Fitting an antibody to an acidic patch on an AsnC family regulator

A surface that mixes carboxylates with exposed hydrophobic side chains is awkward to bind, because covering the greasy parts also strips water from the charges. That is the problem at this site on an AsnC family transcriptional regulator from Paracoccaceae. The binder is an antibody Fv. All structures and binding effects here are computed estimates, and only experiments could confirm them.

Target sequence: MTTCVYIQLRCKPGTTYKVAEEIALREIHSELYSTSGEYDLLMKLYIPGDADVGKYINENLLSIPGIERSLTTITFKAF

Starting Fv: VH: EVQLQQSGADLVKPGASVKLSCTASGFTSNNFVIHWVKQRPEQGLEWIGRILVGYGLTKYDPKFQGKATITTDTSSNTAYLQLSSLTSEDTAVYYCASKAHHQPLFFAYWGQGTSVTVSS VL: DIQMTQSPASLSASVGETVTITCRASGNIYGNLAWYQQKQGKSPQLLVYSASNLADGVPSRFSGSGSGTQYSLKINSLQPEDFGSYYCQHMNADLTTFGGGTKLEIK

Co-folded model of the target and the binder:
């Protein structure tokens, strides 16, 4: 069973596309978009159901150079 | 449906190089990842590396640094595996593989395999 | 780096028996483990993903289980078409690691 999670990423100036390319190479996302506003990228991903969400994200995403901030939204029920 | 078609078998001499191909169809985007996997006769599977076809970005297992070079031709949705300075240890079947678009990190699709035989 | 230790390396069993193949990870992999079947002369095929989910079309006699560092593939009521090699696999964002494999031979 997997948990659907949305993550917004704020990247260092000039690094957004490099961060996006690395996410794509790692294949951890279901969807990935560049966005306007306070954040630069919006990502949807599925996390294995028995995983520690914070540790999973830290190990698989936050090691990428260029990420300044992240905001994770954990989903519970789809309608 | 995603299909991966690999190039035909090769018989090569020690010290030479070989370039294998894997052509993908059925992806909805040009930004997909192809993985390469080695299997020596009567032995297990070894991951070589991967390439993001749209951008050409690669990652390799450290054991294959210097031996393997993965490249791409985005106009034909083809990934290539080049093996250099061939020895008998390079005799193997080589597979390309990819995951389903939105699934966890596991290989749903495999090519048919390409046999490389290095003979003196 | 996570290392995967798969056991046994080979196994002989009769049709109708139940067999269990195990994989041990050198550290917690949080259920990020798949099982593949490879029949002689064929490409590997996905059996189980995320430790316990059967891939589409896989018979219910196959089941995966485990957590943390210990994972198992169980085959109930072994059939003649089940012989071949089995591999566990862990993938994270950087690397992919396969277990050493289990050759299952039908007596």
């Amino acid at each position: 069973m997997t948990t659907c999670v949305y993550i917004q990423l704020r990247c260092k100036p000039g690094t957004t596309y490099k961060v996006a390319e690395e996410i794509a190479l790692r294949e951890i996302h279901s969807e990935l978009y560049s966005t306007s506003g306070e954040y630069d990228l919006l990502m949807k991903l599925y996390i294995p159901g028995d995983a520690d969400v914070g540790k999973y994200i830290n190990e698989n995403l936050l090691s990428i150079p260029g990420i300044e901030r992240s905001l994770t939204t954990i989903t519970f029920k789809a309608f | 449906e995603v299909q991966l078609q690999q190039s035909g078998a090769d018989l090569v001499k020690p010290g030479a190089s070989v370039k294998l191909s894997c052509t993908a169809s059925g992806f909805t985007s040009n930004n997909f990842v192809i993985h390469w996997v080695k299997q020596r006769p009567e032995q297990g599977l070894e991951w070589i590396g991967r390439i993001l076809v749209g951008y050409g970005l690669t990652k390799y297992d450290p054991k294959f640094q210097g031996k393997a070079t993965i490249t791409t031709d985005t106009s034909s949705n083809t990934a290539y595996l080049q093996l250099s300075s061939l020895t008998s240890e390079d005799t193997a079947v080589y597979y390309c593989a990819s995951k389903a678009h939105h699934q966890p990190l596991f290989f749903a699709y495999w090519g048919q395999g390409t046999s490389v035989t290095v003979s003196s | 780096d996570i290392q995967m230790t798969q056991s046994p390396a080979s196994l002989s069993a009769s049709v109708g028996e139940t067999v269990t193949i195990t994989c041990r990870a050198s550290g917690n992999i949080y259920g990020n483990l798949a099982w593949y079947q490879q029949k002689q002369g064929k490409s590997p095929q996905l059996l189980v993903y995320s430790a316990s989910n059967l891939a589409d079309g896989v018979p219910s006699r196959f089941s995966g289980s485990g957590s943390g560092t210990q994972y198992s593939l169980k085959i109930n009521s072994l059939q003649p078409e089940d012989f071949g090699s089995y591999y566990c696999q862990h993938m994270n964002a950087d690397l992919t690691t396969f277990g050493g494999g289990t050759k299952l031979e039908i007596k």

HC and LC mark the antibody's heavy and light chains, each numbered sequentially, and residues without a chain label belong to the target. At the start, the heavy chain covers Glu21, Ala24 and Leu25 on a helix and Glu27 in the following loop, while the light chain reaches Arg26, Ala51, Lys55 and Asn60.

The first mutant changes HC Arg50 to Met and HC Leu105 to Ile. The arginine, in CDR-H2, lies against Leu25 and hydrogen-bonds to its backbone; the leucine, in CDR-H3, grazes Glu27. Predicted binding is about the same, so the starting design remains the current lead. No reliable pose emerges to explain why.

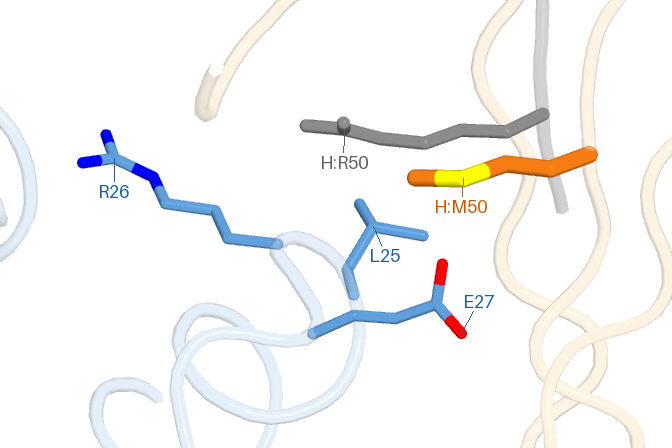
HC Arg50 to Met, with the old side chain gray, the new one orange, and target Leu25, Arg26 and Glu27 blue. Each close-up shows one of several predicted models, with close polar atoms joined by dashes; the discussion ignores those that don't recur across predictions.

Next comes HC Pro104 to Gly, at a CDR-H3 position that only brushes Thr2. Expected affinity hardly moves, and the model is too uncertain to place the glycine.

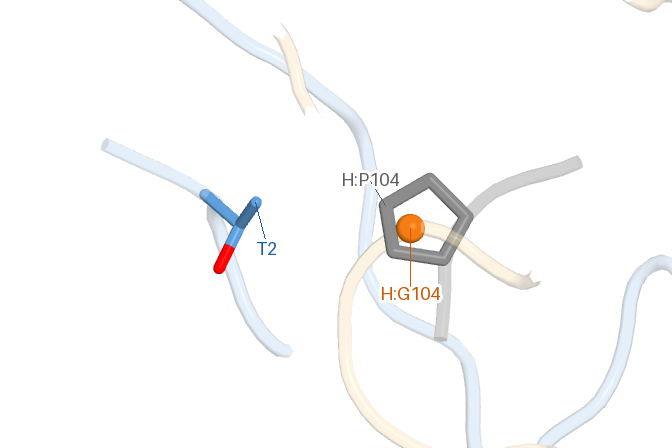
HC Pro104 to Gly, near target Thr2.

HC Tyr55 to His alters a CDR-H2 ring resting on Glu21. This mutant is a comparable predicted binder and is not kept. The histidine adds a hydrogen bond to Glu21, and HC His102 meets Ser30, but these gains may merely replace interactions with water.

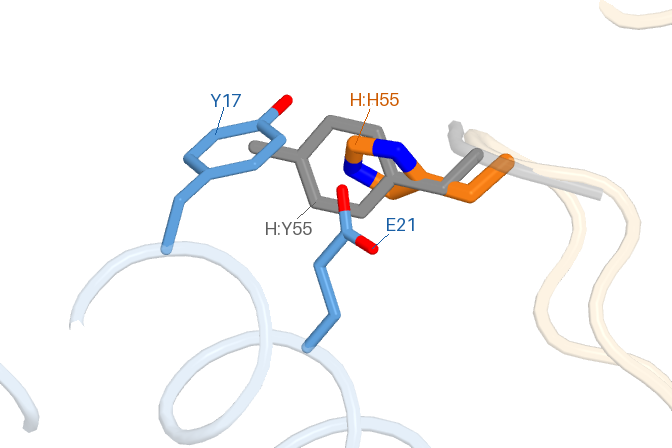
HC Tyr55 to His, beside target Tyr17 and Glu21.

Another mutant combines HC Tyr55 to Phe, HC Lys99 to Phe, LC Tyr30 to Phe and LC Gly31 to Ala. The old residues respectively contact Glu21, hydrogen-bond to the Glu27 backbone, touch Ala51 while bonding to Lys55, and skim Asp50. It is predicted to bind worse. Lost hydrogen-bond donors are a plausible cause, though there is no trustworthy pose to check.

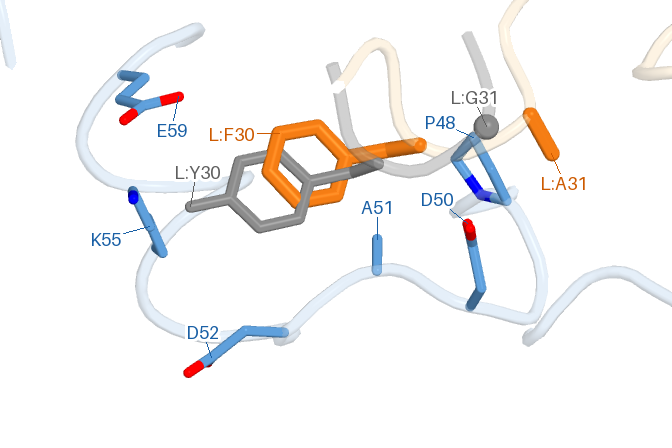
LC Tyr30 to Phe and LC Gly31 to Ala, near target Asp50, Ala51 and Lys55.

HC Leu57 to Gly removes a CDR-H2 side chain that leans on Glu21. Modelled binding is essentially unchanged, and the lead stays. Glycine scarcely reaches Leu25, suggesting that the leucine's packing is worth little here.

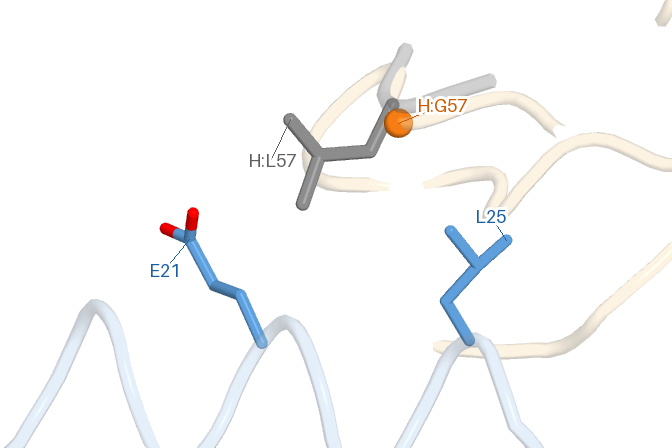
HC Leu57 to Gly, with target Glu21 and Leu25.

HC Arg50 to Lys and HC Tyr55 to Arg together replace the residues facing Leu25 and Glu21. The modelled interface improves greatly, making this the current lead. Lysine preserves the packing and backbone bond at Leu25, and arginine forms a salt bridge with Glu21, although HC Lys99 loses its bond to the Glu27 backbone. Charge pairing, a better fit of the slimmer lysine, or both could be responsible.

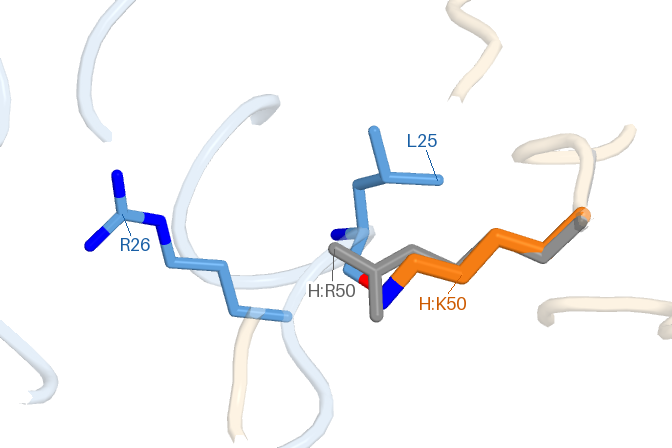
HC Arg50 to Lys, against target Leu25 and Arg26.

In CDR-L3, LC Asn92 to Gly trims a residue in marginal contact with Asn60. The edit is expected to enhance affinity and is carried forward. Glycine makes no lasting contact and HC Leu105 loses its packing against Glu27, so the contacts do not explain the gain.

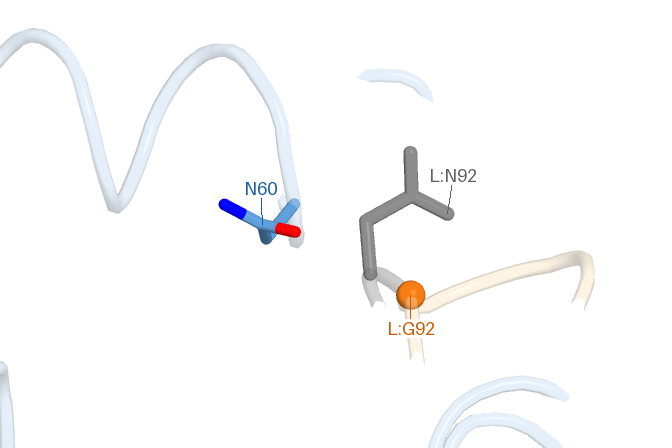
LC Asn92 to Gly, near target Asn60.

The next mutant pairs HC Lys50 to Arg, at the Leu25 contact, with LC Asn32 to Ser, where CDR-L1 brushes Pro48 and Tyr56. It is a far poorer predicted binder. Arginine still bonds to Leu25 and serine grazes Pro48, but packing elsewhere is lost at Glu21, Arg26 and Pro48, with LC Tyr30 now meeting Lys55. The bulkier arginine may disturb the fit, though the serine could share the blame.

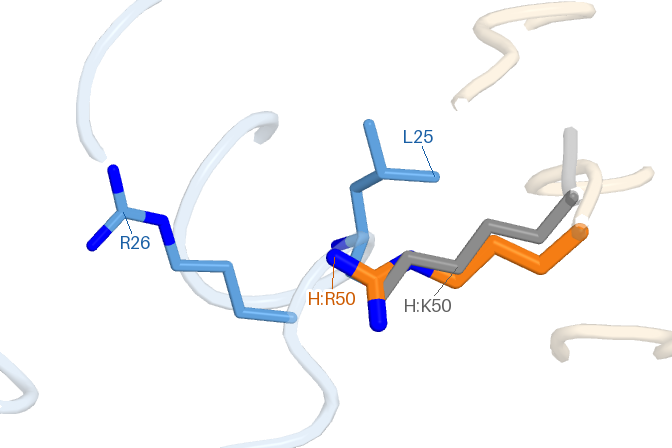
HC Lys50 to Arg, against target Leu25 and Arg26.

LC Tyr30 to Val shortens the CDR-L1 residue covering Pro48 and Ala51. This is predicted to destabilize the complex. Valine touches Ala51 and Tyr56 but not Pro48, so in this setting the ring's reach probably helps.

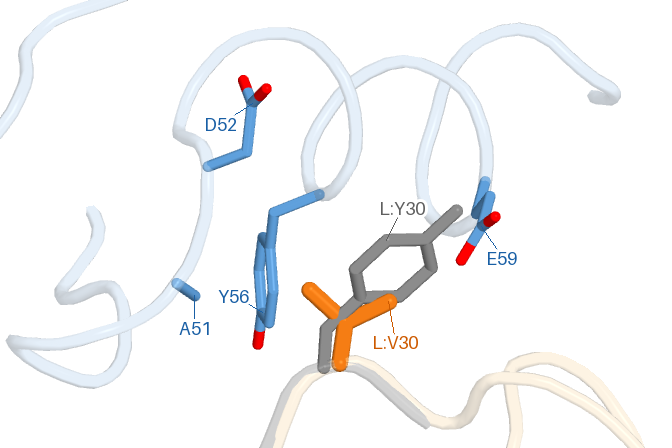
LC Tyr30 to Val, with the old binder laid onto the new pose, near target Ala51 and Tyr56.

Four edits then arrive together: HC Ile51 to Leu, HC Leu52 to Val, LC Tyr30 to Trp and LC Asp94 to Ser. Beforehand, the isoleucine skims Leu25, the leucine lies against Glu21 and Ala24, the tyrosine spans Pro48 and Ala51, and the aspartate forms a salt bridge with Arg26. The set is expected to reduce affinity. HC Leu51 stays peripheral, HC Val52 meets Leu25 instead, and HC Asn31 picks up Ala24, while the tryptophan keeps only Ala51 and the serine finds no regular partner. The missing salt bridge and the lost Pro48 contact are both possible causes.

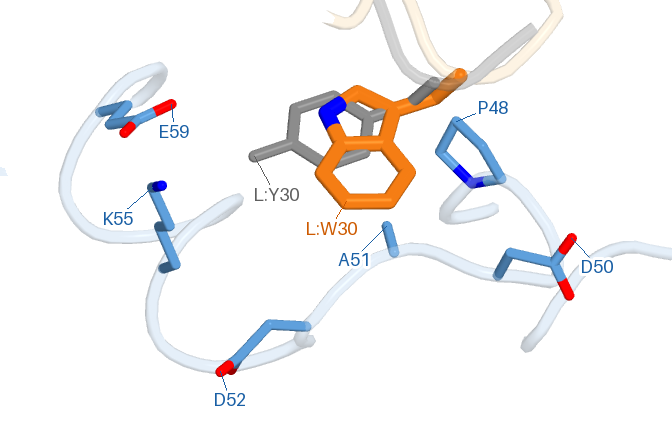
LC Tyr30 to Trp, near target Pro48, Asp50, Ala51 and Lys55.

LC Tyr30 to Val then returns alongside HC Lys99 to Arg, LC Met91 to Arg and LC Gly92 to Asn. In the lead, the tyrosine covers Pro48 and Ala51, the lysine rests on Glu27, the methionine just reaches Glu27, and the glycine has no steady partner. The combination is predicted to bind better and becomes the current lead.

Both arginines form salt bridges with Glu27. HC Arg99 also hydrogen-bonds to His29 and to the backbone of Glu27 and His29, while LC Arg91 bonds to the Arg26 backbone. HC His102 gains a bond to Ser30, LC Val30 touches Ala51, and LC Asp94 loses its salt bridge with Arg26. Since the valine and asparagine each fared worse in single comparisons, the arginines probably supply the gain, their guanidinium groups serving several acceptors at once.

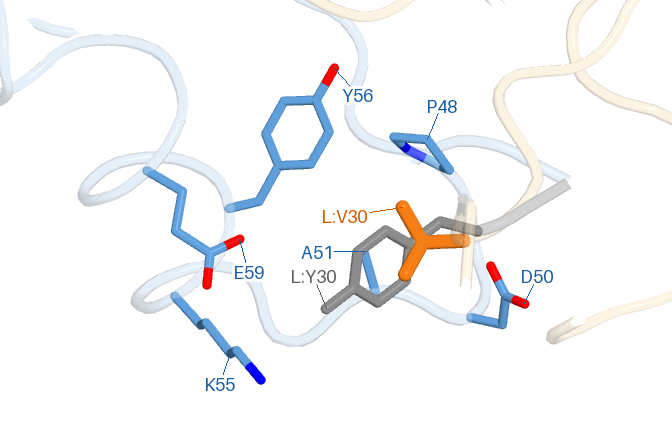
LC Tyr30 to Val, near target Pro48, Asp50, Ala51 and Tyr56.

HC Arg99 to Lys and LC Val30 to Tyr reverse two of those edits, one at the Glu27 and His29 network and one at Ala51. The modelled interface deteriorates. Tyrosine covers Pro48, Asp50 and Ala51, but lysine merely rests against Glu27, and HC His102 loses its bonds to Ser30. Positive charge alone seems unable to replace arginine's reach and geometry.

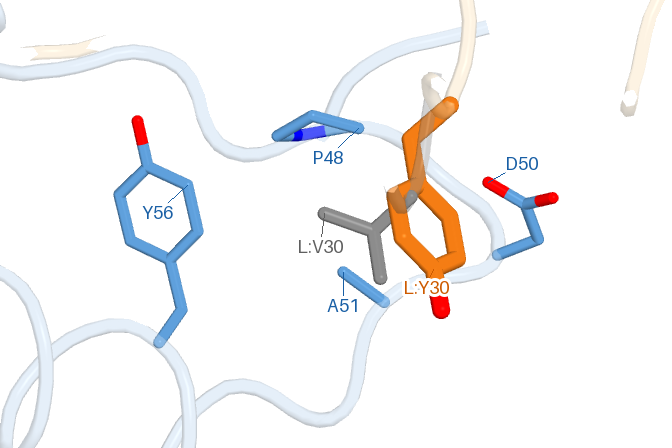
LC Val30 to Tyr, near target Pro48, Asp50, Ala51 and Tyr56.

Another mutant takes HC Leu57 to Ile, beside Glu21, and HC Arg99 to Met, at the same network. It is predicted to bind much worse. Isoleucine keeps the Glu21 contact, whereas methionine lies on Glu27 without polar bonds, and HC His102 lets go of Ser30 and Glu31. Given the earlier tolerance of HC position 57, covering the carboxylate with an uncharged side chain is the likelier cost.

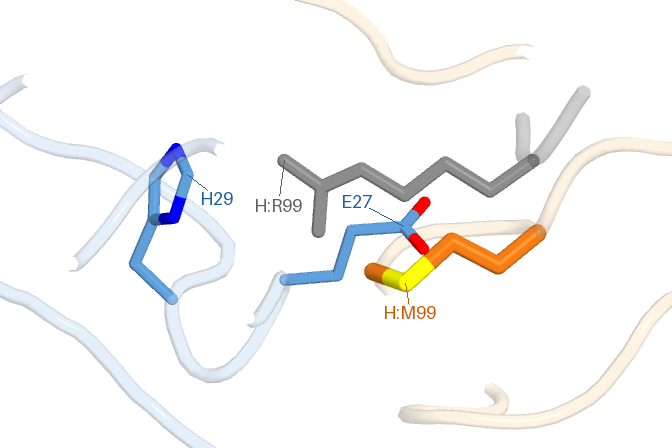
HC Arg99 to Met, beside target Glu27 and His29.

Next, HC Lys50 to Arg, HC Arg55 to Asp, HC Leu105 to Phe and LC Val30 to Tyr are combined. The old residues respectively bond to Leu25, pair with Glu21, touch Ile28 while sharing a backbone bond with Glu27, and contact Ala51. Expected affinity falls sharply. The pose shifts, aspartate sits near the like-charged Glu21, and phenylalanine meets Glu27 without the backbone bond. Arginine retains Leu25 and tyrosine bonds to Lys55, but the Ser30 bonds disappear. Repulsion and added bulk probably both contribute.

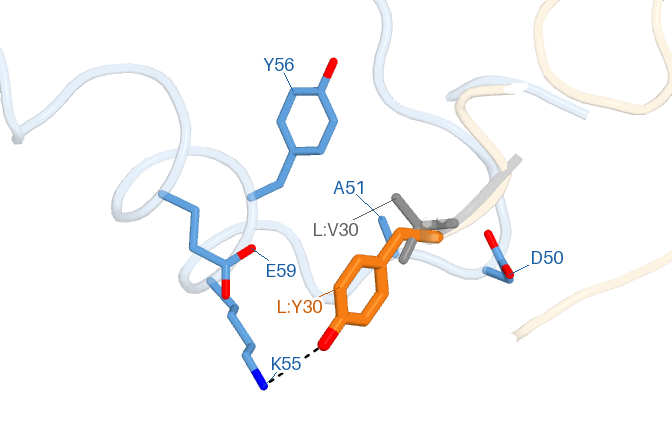
LC Val30 to Tyr, near target Asp50, Ala51, Lys55 and Tyr56.

HC Val33 to Phe, HC Lys50 to Leu, HC Arg55 to Leu and LC Arg91 to Tyr change a small CDR-H1 residue touching Leu25 and Glu27, along with the cations bonded to Leu25, Glu21 and Glu27. This is predicted to destabilize the complex severely. No dependable pose is available, though removing three positive charges opposite an acidic patch is a reasonable suspect, as is crowding by the phenylalanine.

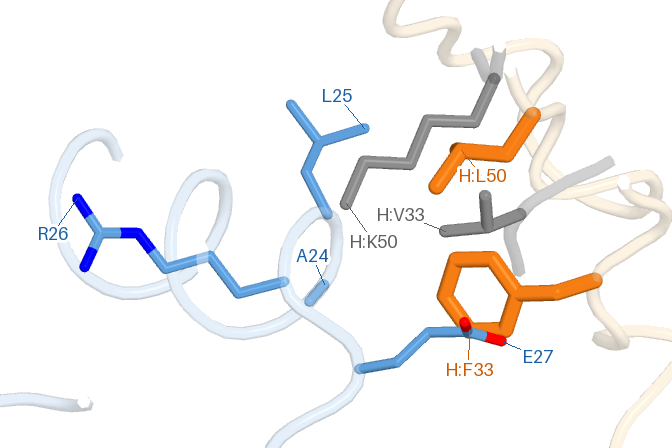
HC Val33 to Phe and HC Lys50 to Leu, with target Ala24, Leu25, Arg26 and Glu27.

A further mutant carries HC Arg55 to Gly, HC Leu57 to Thr, HC Thr58 to Arg and LC Ser52 to Asn. The first two old residues contact Glu21, the arginine through a salt bridge, while the others graze Leu25 and Met1. Predicted binding stays about level, and the lead is retained. Glycine hardly reaches Glu21, HC Thr57 rests on Leu25, and the other two add no firm contact. The Glu21 salt bridge therefore looks dispensable, although the new arginine may compensate by preserving the net charge.

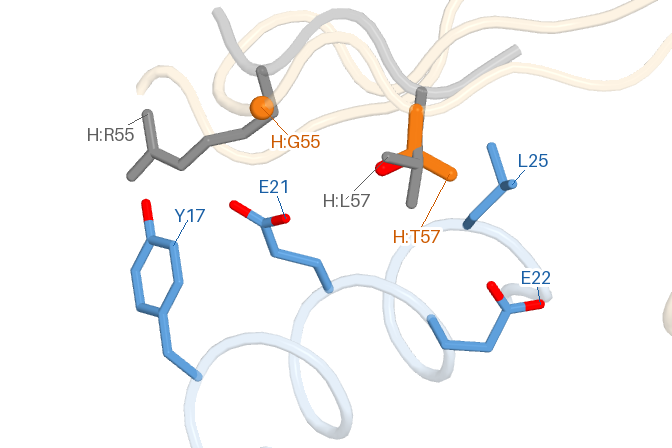
HC Leu57 to Thr and HC Arg55 to Gly, with target Tyr17, Glu21, Glu22 and Leu25.

HC Arg55 to Ser and LC Asn32 to Leu replace the Glu21 salt-bridge partner and the residue brushing Pro48 and Tyr56. This mutant is a better predicted binder and becomes the current lead. Serine still touches Glu21, and leucine now sits against Pro48. A nonpolar side chain suits the proline ring and may account for the gain, though neither edit is tested alone.

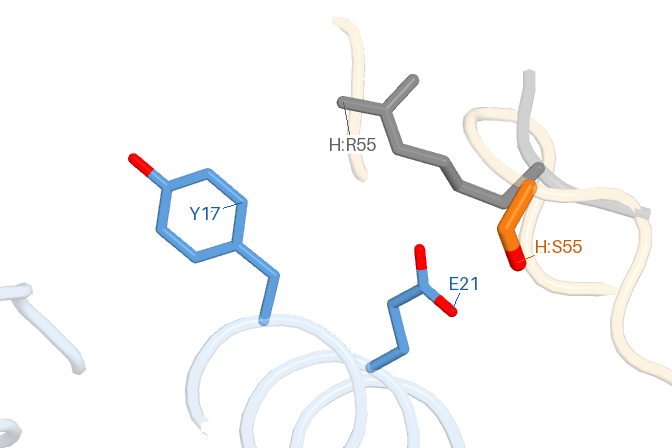
HC Arg55 to Ser, beside target Tyr17 and Glu21.

That mutant is the best design overall, with a confidently modelled interface, and it is predicted to bind far better than the start. It differs from the start at HC Lys50, HC Ser55, HC Arg99, LC Val30, LC Leu32 and LC Arg91.

Final Fv: VH: EVQLQQSGADLVKPGASVKLSCTASGFTSNNFVIHWVKQRPEQGLEWIGKILVGSGLTKYDPKFQGKATITTDTSSNTAYLQLSSLTSEDTAVYYCASRAHHQPLFFAYWGQGTSVTVSS VL: DIQMTQSPASLSASVGETVTITCRASGNIVGLLAWYQQKQGKSPQLLVYSASNLADGVPSRFSGSGSGTQYSLKINSLQPEDFGSYYCQHRNADLTTFGGGTKLEIK

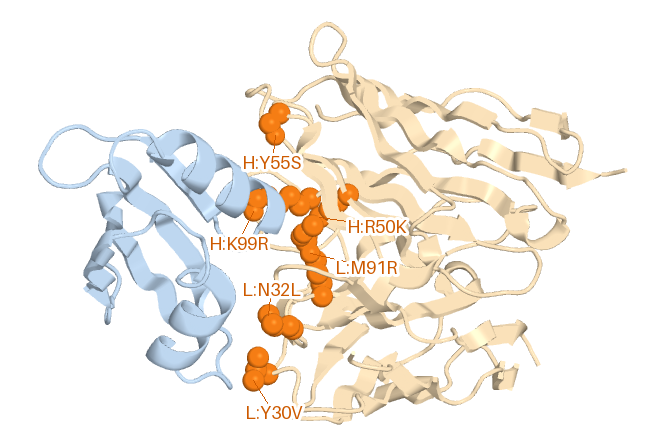
The whole final complex, with the target pale blue, the binder pale orange, and side chains that differ from the start as orange spheres.

The predictions favor a binder built around Glu27, with HC Arg99 and LC Arg91 pairing with its carboxylate and bonding to the nearby backbone, supported by HC His35. CDR-H3 extends this grip through backbone bonds from HC Leu105 to Glu27 and from HC His102 to Ser30. At Leu25 they favor compact HC Val33 and lysine over arginine at HC position 50, although that evidence comes from combined edits. Around Pro48 and Ala51 they favor nonpolar cover, supplied either by LC Tyr30 or by LC Val30 together with LC Leu32. Glu21 is more forgiving, and a small neutral residue at HC position 55 can serve. They disfavor combinations that put an acid beside Glu21, crowd new aromatic rings around Glu27, or replace HC Arg99 with a side chain unable to sustain its hydrogen bonds.